# Side-chain swaps in a minibinder against a Sel1 repeat protein

Our target was a Sel1 repeat family protein from Acinetobacter Taxon 24.

Target sequence: MIVNKIKKIVDALLSPSDQHLQGMQNIRTDEANLEFEQAQCFEQLAIEHHLTCDNDQSSYNNRNAIWNFLSAALKGHSDAQYKLGVCYLHGQLGLDKNYTHAEEWLTKAAKQDHSDAQYKLGVCYLHGQSGLDKNYTHAEEWLKKAAKQGHREAQMTLEKAYNQLAFS

Starting binder sequence: VTMEQLTPEQKRRAAVNFEAIAEAMEREIARLVAQGMSEKVADLRSGENAFNKVSGDGSIVARFMKDQLAILVAEAEERVAQ

Structure prediction before any mutation:
């Protein structure tokens, strides 16, 4: 599908060349941190305008929040990847729910040892949340990683699942 | 326009624009398929719409994006014709 090929083009556009190794990585990380902070600011403005019933400004701030989260996530910012995954999971910031996108972004964050992403992904696989098939092997793997980092909900979820023999 | 002709900032802008296009296309494809259109035809239709929506402002980023989308649309046309 064209969408899959577009995603490959995006990955190629953001791959540093051998000529731009360490210096480009540092600049990209700093830009990603700024974009993440800007996205959080736009998210807060969207909430404030929603509470005052200014829907045009709330929608504007939602779009700007998502664009900044997306830009940071594309640069490898794990908190941005987690946030974007959660937004797709729950249909937040003006996004429609999309469990395929949610899984992709949460997996990217989880592979960077983001413990909340590992927990969220593990729970999705454990219960087969809307559009994701149950996969007890994946659920156990991710929940173990989160629990190892001290994630309390992951530890409790694993204990409950083992008592119920969900992973056998 | 090739990817090597873009500066790092131009590559980043193209990537952000393409990710937005991919998101919009997935929503459109899902809607069209739910209405009974085949996935191959919905893919092609959505790709053609994306190509037409890319700005004609003459910027190197827009030219790069149109070039890439034109290739992908042509490949999708061949798949539908089969």

Every structure and binding effect here was inferred by computation, not measured.

## V16L, R27M and K53F

We began with V16L and R27M in the binder's first helix, and K53F in its second. V16 only grazed target S71, and the other two had no lasting partner. Now, when it came to this mutant, predicted binding got better, and it became the parent sequence.

The binder shifted, putting L16 against target L21 and K75, M27 against target Y88, and F53 against target W67 and N68. Binder R13 also gained a salt bridge to target E31. Burying more nonpolar surface probably helped, though no single swap could take the credit.

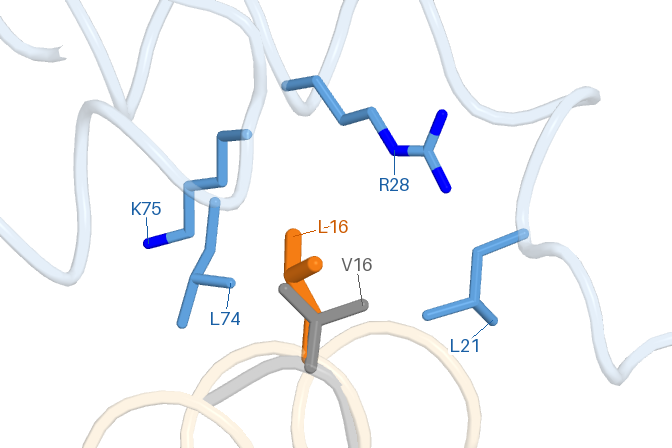
V16L near target L21 and K75, with the old binder laid onto the new pose, the old side chain gray, the new one orange and target residues blue. These views use one predicted model apiece and draw its polar contacts as dashes; the text follows the consensus of the predictions, so the two can differ.

## A24M, N49S and G56Q

Next came A24M in the first helix, with N49S and G56Q in the second. A24 had rested on target W67 and N49 on target R63, while G56 had no regular contact. These swaps left the binder's predicted hold looser than that of the parent sequence.

M24 reached target W67 and L70, S49 met W67 and hydrogen-bonded to target R63, and Q56 brushed target N64. But binder R13 lost its salt bridge, and such losses may have outweighed the gains.

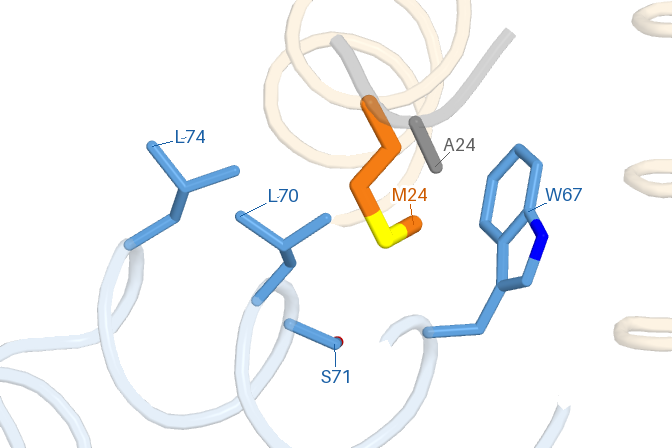
A24M beside target W67, L70, S71 and L74.

## R13W, E28W and D43Y

Here three charged residues became aromatic. In the first helix, R13 and E28 had formed salt bridges with target E31 and R63, respectively. In the second, D43 had hydrogen-bonded to the backbone of target I2. So, this mutant versus the parent sequence: the mutant was predicted to bind far more weakly.

No reliable arrangement of the complex emerged. Plausibly, the bulky rings could not replace those polar links.

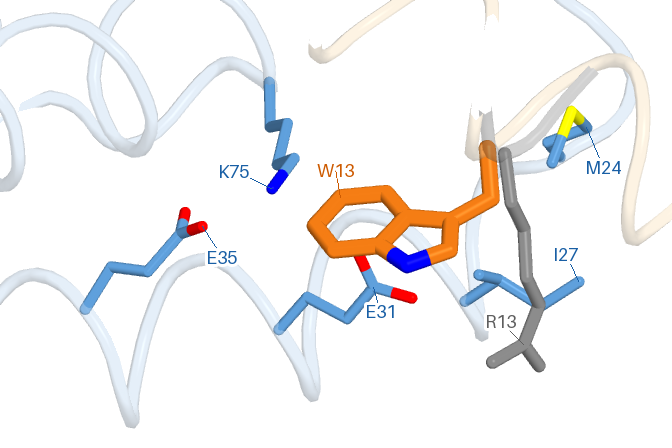
R13W laid onto the earlier pose, near target I27 and E31.

## R12M, A22W and A50V

In the first helix, R12 had lain against target D18 and M24, and A22 against target K7. In the second, A50 had touched target W67. In terms of predicted binding, R12M, A22W and A50V together were a large step backward from the parent sequence.

The binder could not be placed with any certainty, so crowding where the alanines had been was only a guess.

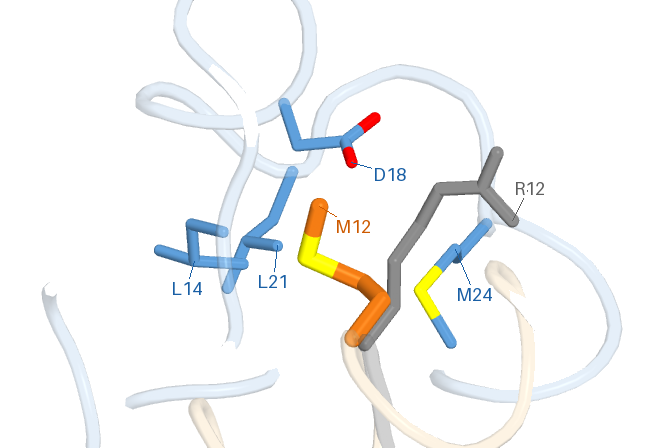
R12M laid onto the earlier pose, near target D18 and M24.

## L16Y and N17Y

Now two first-helix neighbors became tyrosines. L16 had leaned on target L21 and K75, and N17 had hydrogen-bonded to that same lysine. This mutant was expected to show much weaker binding than the parent sequence.

The binder moved, with Y16 landing on target E31 and Y17 on target W67, and binder R13 lost its salt bridge. Perhaps the rings did not fit the earlier arrangement.

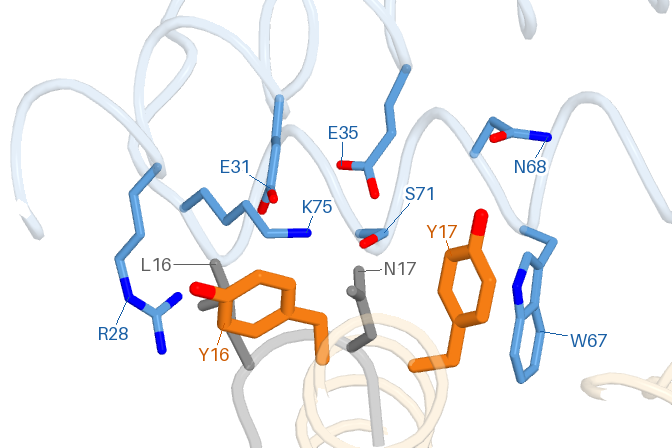
L16Y and N17Y with target E31, W67 and K75.

## A24M and M27E

This mutant paired A24M with M27E, a helical turn away. A24 had touched target W67, and M27 target Y88. What the pair did, basically, was reduce predicted binding.

M24 spread over target I66, W67 and L70, while E27 stayed on target Y88. The contacts showed no obvious loss, though partly burying a charge may have been costly.

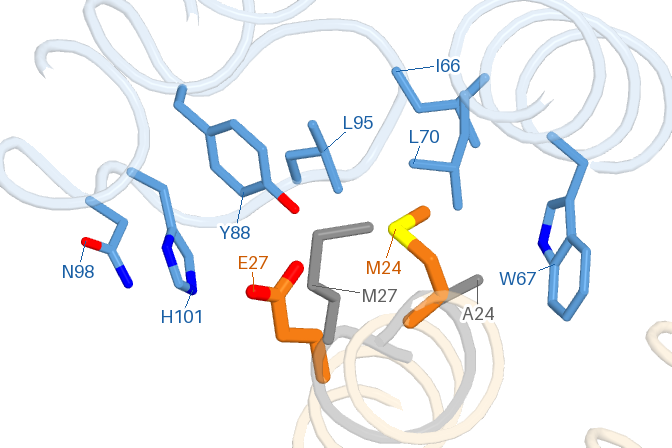
A24M and M27E with target I66, W67, L70 and Y88.

## L16P and F53K

L16P replaced the leucine lying on target L21 and K75, and F53K removed the ring lying on target W67 and N68. When it came to these swaps, modelled binding got much worse than with the parent sequence.

There was no dependable structure to inspect. Proline may have disrupted the first helix, and lysine was probably a poor substitute for an aromatic ring beside tryptophan.

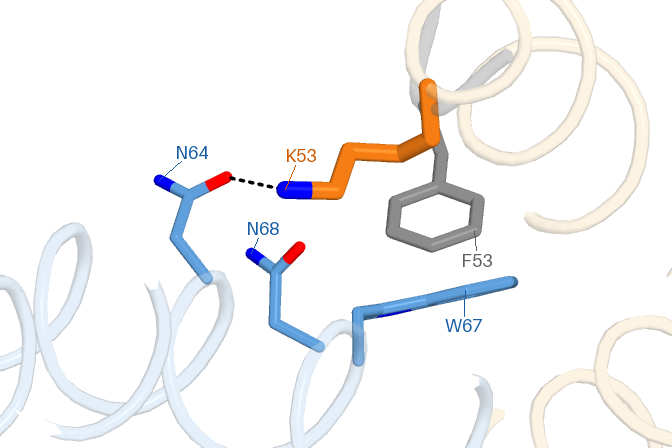
F53K with target N64, W67 and N68.

## I21L and N49S

N49S returned, this time with I21L in the first helix. I21 had contacted target W67, and N49 target R63. The swaps left the computed hold on the target tighter, and this mutant became the parent sequence.

Both L21 and S49 sat against target W67. Elsewhere, binder R12 picked up target I27, and binder M25 target I6. A better fit around the tryptophan seemed likely, but neither swap was tested alone.

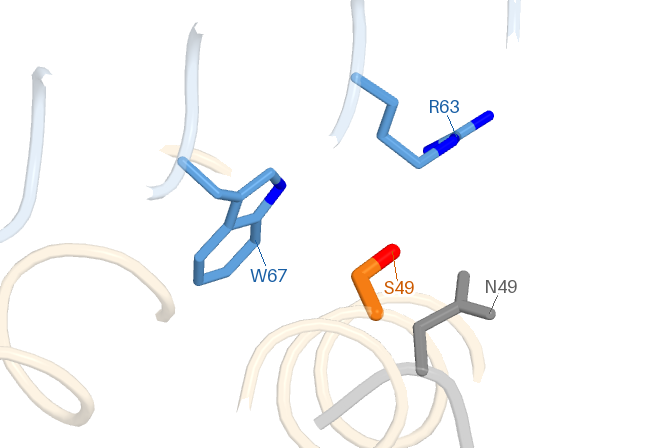
N49S beside target R63 and W67.

## K11R, A24M and G56Q

Next, K11R joined A24M and G56Q. K11, in the first helix, had touched target L13, A24 now lay on target W67 and L70, and G56 had no steady partner. So, this mutant against the parent sequence: its predicted binding was far weaker.

R11 kept target L13, M24 held only target L70, and Q56 met target R63. The binder had shifted, and its R12 and R13 both left target I27, which may explain the drop.

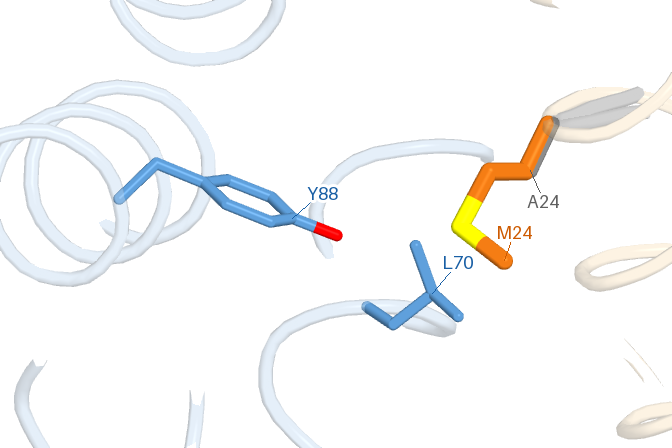
A24M near target L70 and Y88, with the old binder laid onto the new pose.

## K11R, A24M and E48R

Again K11R and A24M changed the residues on target L13 and on target W67 and L70. E48R reversed a second-helix charge with no regular target contact. In terms of computed binding, this was a long step back from the parent sequence.

R11 stayed on target L13, M24 added target I66, and R48 found no partner. The binder slid, and its R12 and R13 again left target I27, possibly the more important change.

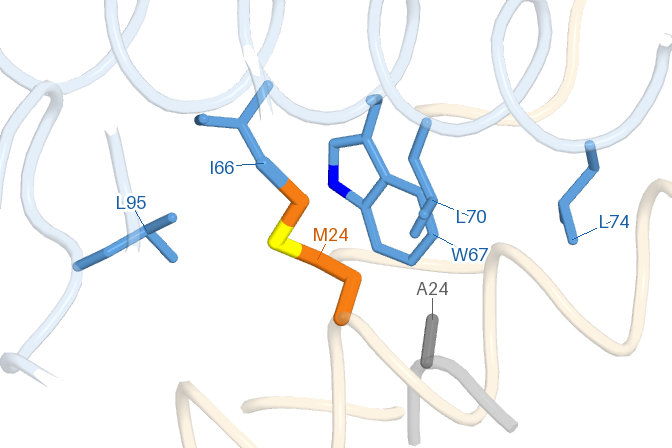
A24M with target I66, W67 and L70.

## Q5E and K11R

Here K11R, at the contact with target L13, came with Q5E, at a loop position that had not engaged the target. The mutant was expected to bind about on par with the parent sequence, which we kept.

E5 remained unengaged and R11 still touched target L13, though binder F18 lost target V10. Apparently arginine was tolerable, at least in this company.

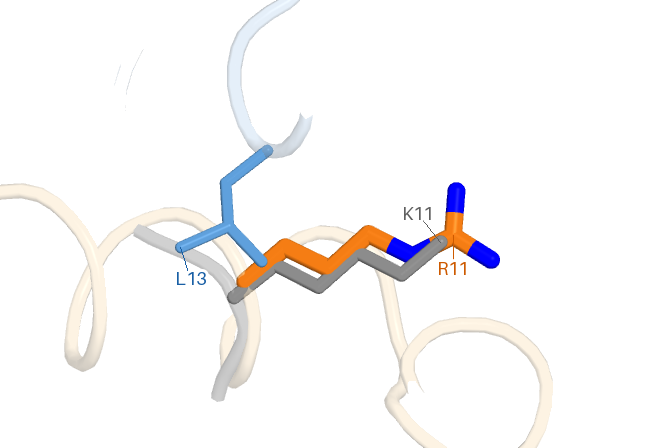
K11R beside target L13.

## A24M, L44A and G56Q

Now A24M and G56Q came with L44A, in the second helix. A24 had rested on target W67 and L70, while neither L44 nor G56 had a lasting contact. What these swaps did, basically, was boost predicted binding, and all three entered the parent sequence.

M24 nestled among target W67, L70, S71 and L74. Q56 touched target F42 and hydrogen-bonded to target N64. Those additions plausibly helped, yet the same pair had fared much worse with K11R in place of L44A. Since A44 had no steady target partner, the contacts left its role unexplained.

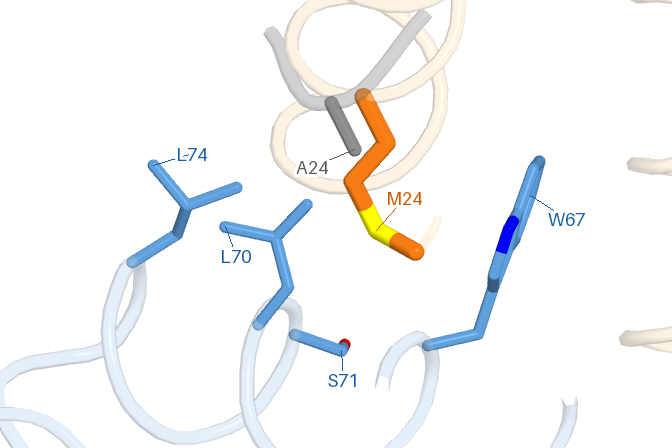
A24M among target W67, L70, S71 and L74.

## E9R and K11R

This mutant put two arginines early in the first helix. E9 had just skimmed target I27, and K11 had touched target L13. Now, with this pair, predicted binding got far worse than with the parent sequence.

R9 had no stable contact and R11 kept target L13, but binder R12 and R13 came away from target I27. Crowding positive charges together may have unsettled that stretch.

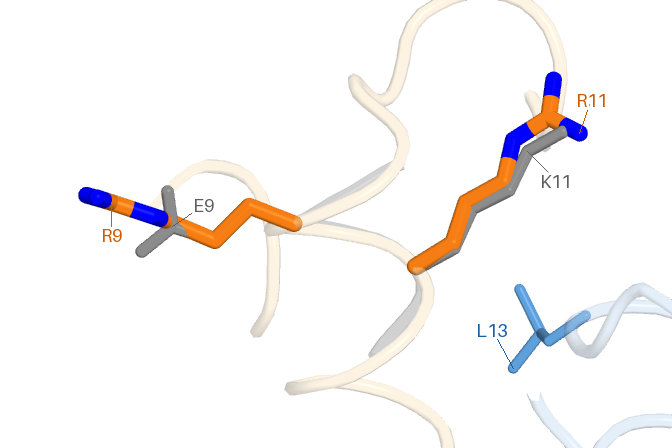
K11R and E9R with target L13, the old binder laid onto the new pose.

## M3I, K11R and M24E

M3I changed a loop residue on target A12 and L13, and K11R another contact with that leucine. M24E replaced the methionine among target W67, L70, S71 and L74. Together they left the modelled grip much looser than that of the parent sequence.

I3 and R11 kept their partners, but the binder shifted and E24 hydrogen-bonded to target Y88 and H101 instead. A carboxylate probably suited the largely nonpolar patch poorly.

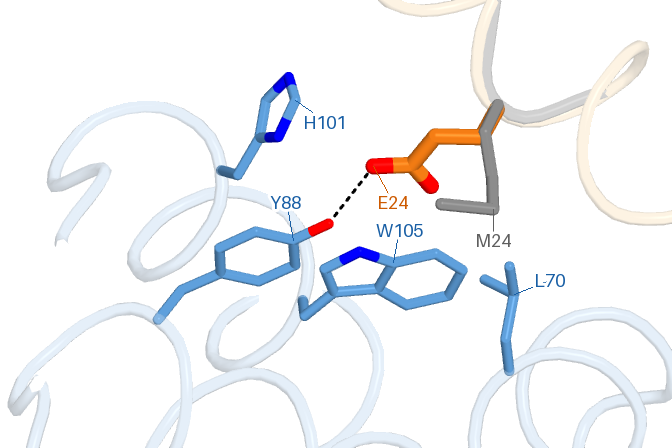
M24E near target L70, Y88 and H101, with the old binder laid onto the new pose.

## E26Y, F53L and E75Q

Here each helix took a swap. E26 and E75 had formed salt bridges with target K7 and K5, respectively, and F53 had covered target W67, N68 and S71. So, this mutant versus the parent sequence: the prediction was much weaker binding.

In a shifted complex, Y26 lay on target V3 and K7, L53 touched only target N64, and Q75 hydrogen-bonded to target K5. Losing the charge pairs, the aromatic contact or both probably mattered.

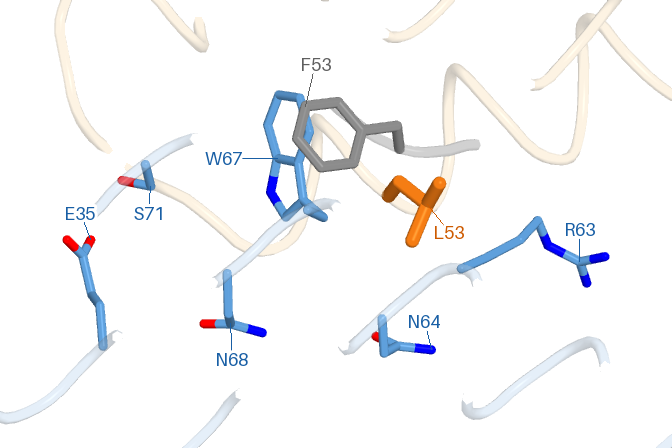
F53L with target N64, W67, N68 and S71.

## V16L, I21L, A24M, R27M, L44A, N49S, K53F and G56Q together

The best design carried these swaps and was predicted to bind far better than the starting binder.

Final sequence: VTMEQLTPEQKRRAALNFEALAEMMEMEIARLVAQGMSEKVADARSGESAFNFVSQDGSIVARFMKDQLAILVAEAEERVAQ

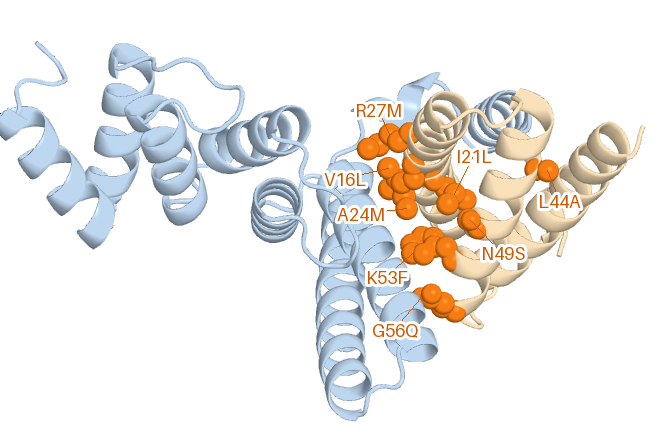
The whole final complex, with the target pale blue, the binder pale orange and side chains that differ from the start as orange spheres.

So what did this target want? The predictions favored nonpolar cover for its N-terminal stretch, M1 to L14, supplied by binder M3, A15, F18, M25, I29, F64 and L72, though most of these were never varied. Around target W67 and L70, they favored hydrophobic binder L21, M24 and M27 and aromatic F53, with a small polar S49 and a hydrogen-bonding Q56 alongside. These arrived in groups, and methionine at 24 gave very different results in different company.

The favored design also kept binder R12, R13 and L16 against target I27, and binder D43 on the backbone of target I2. It matched charges, pairing binder R12, R13, E26, E28 and E75 with target D18, E31, K7, R63 and K5, respectively.

Finally, the predictions went against combinations that traded those polar links for bulky rings, put proline or tyrosine at binder position 16, placed charges at 24, 27 or 53, or crowded the start of the first helix with arginines.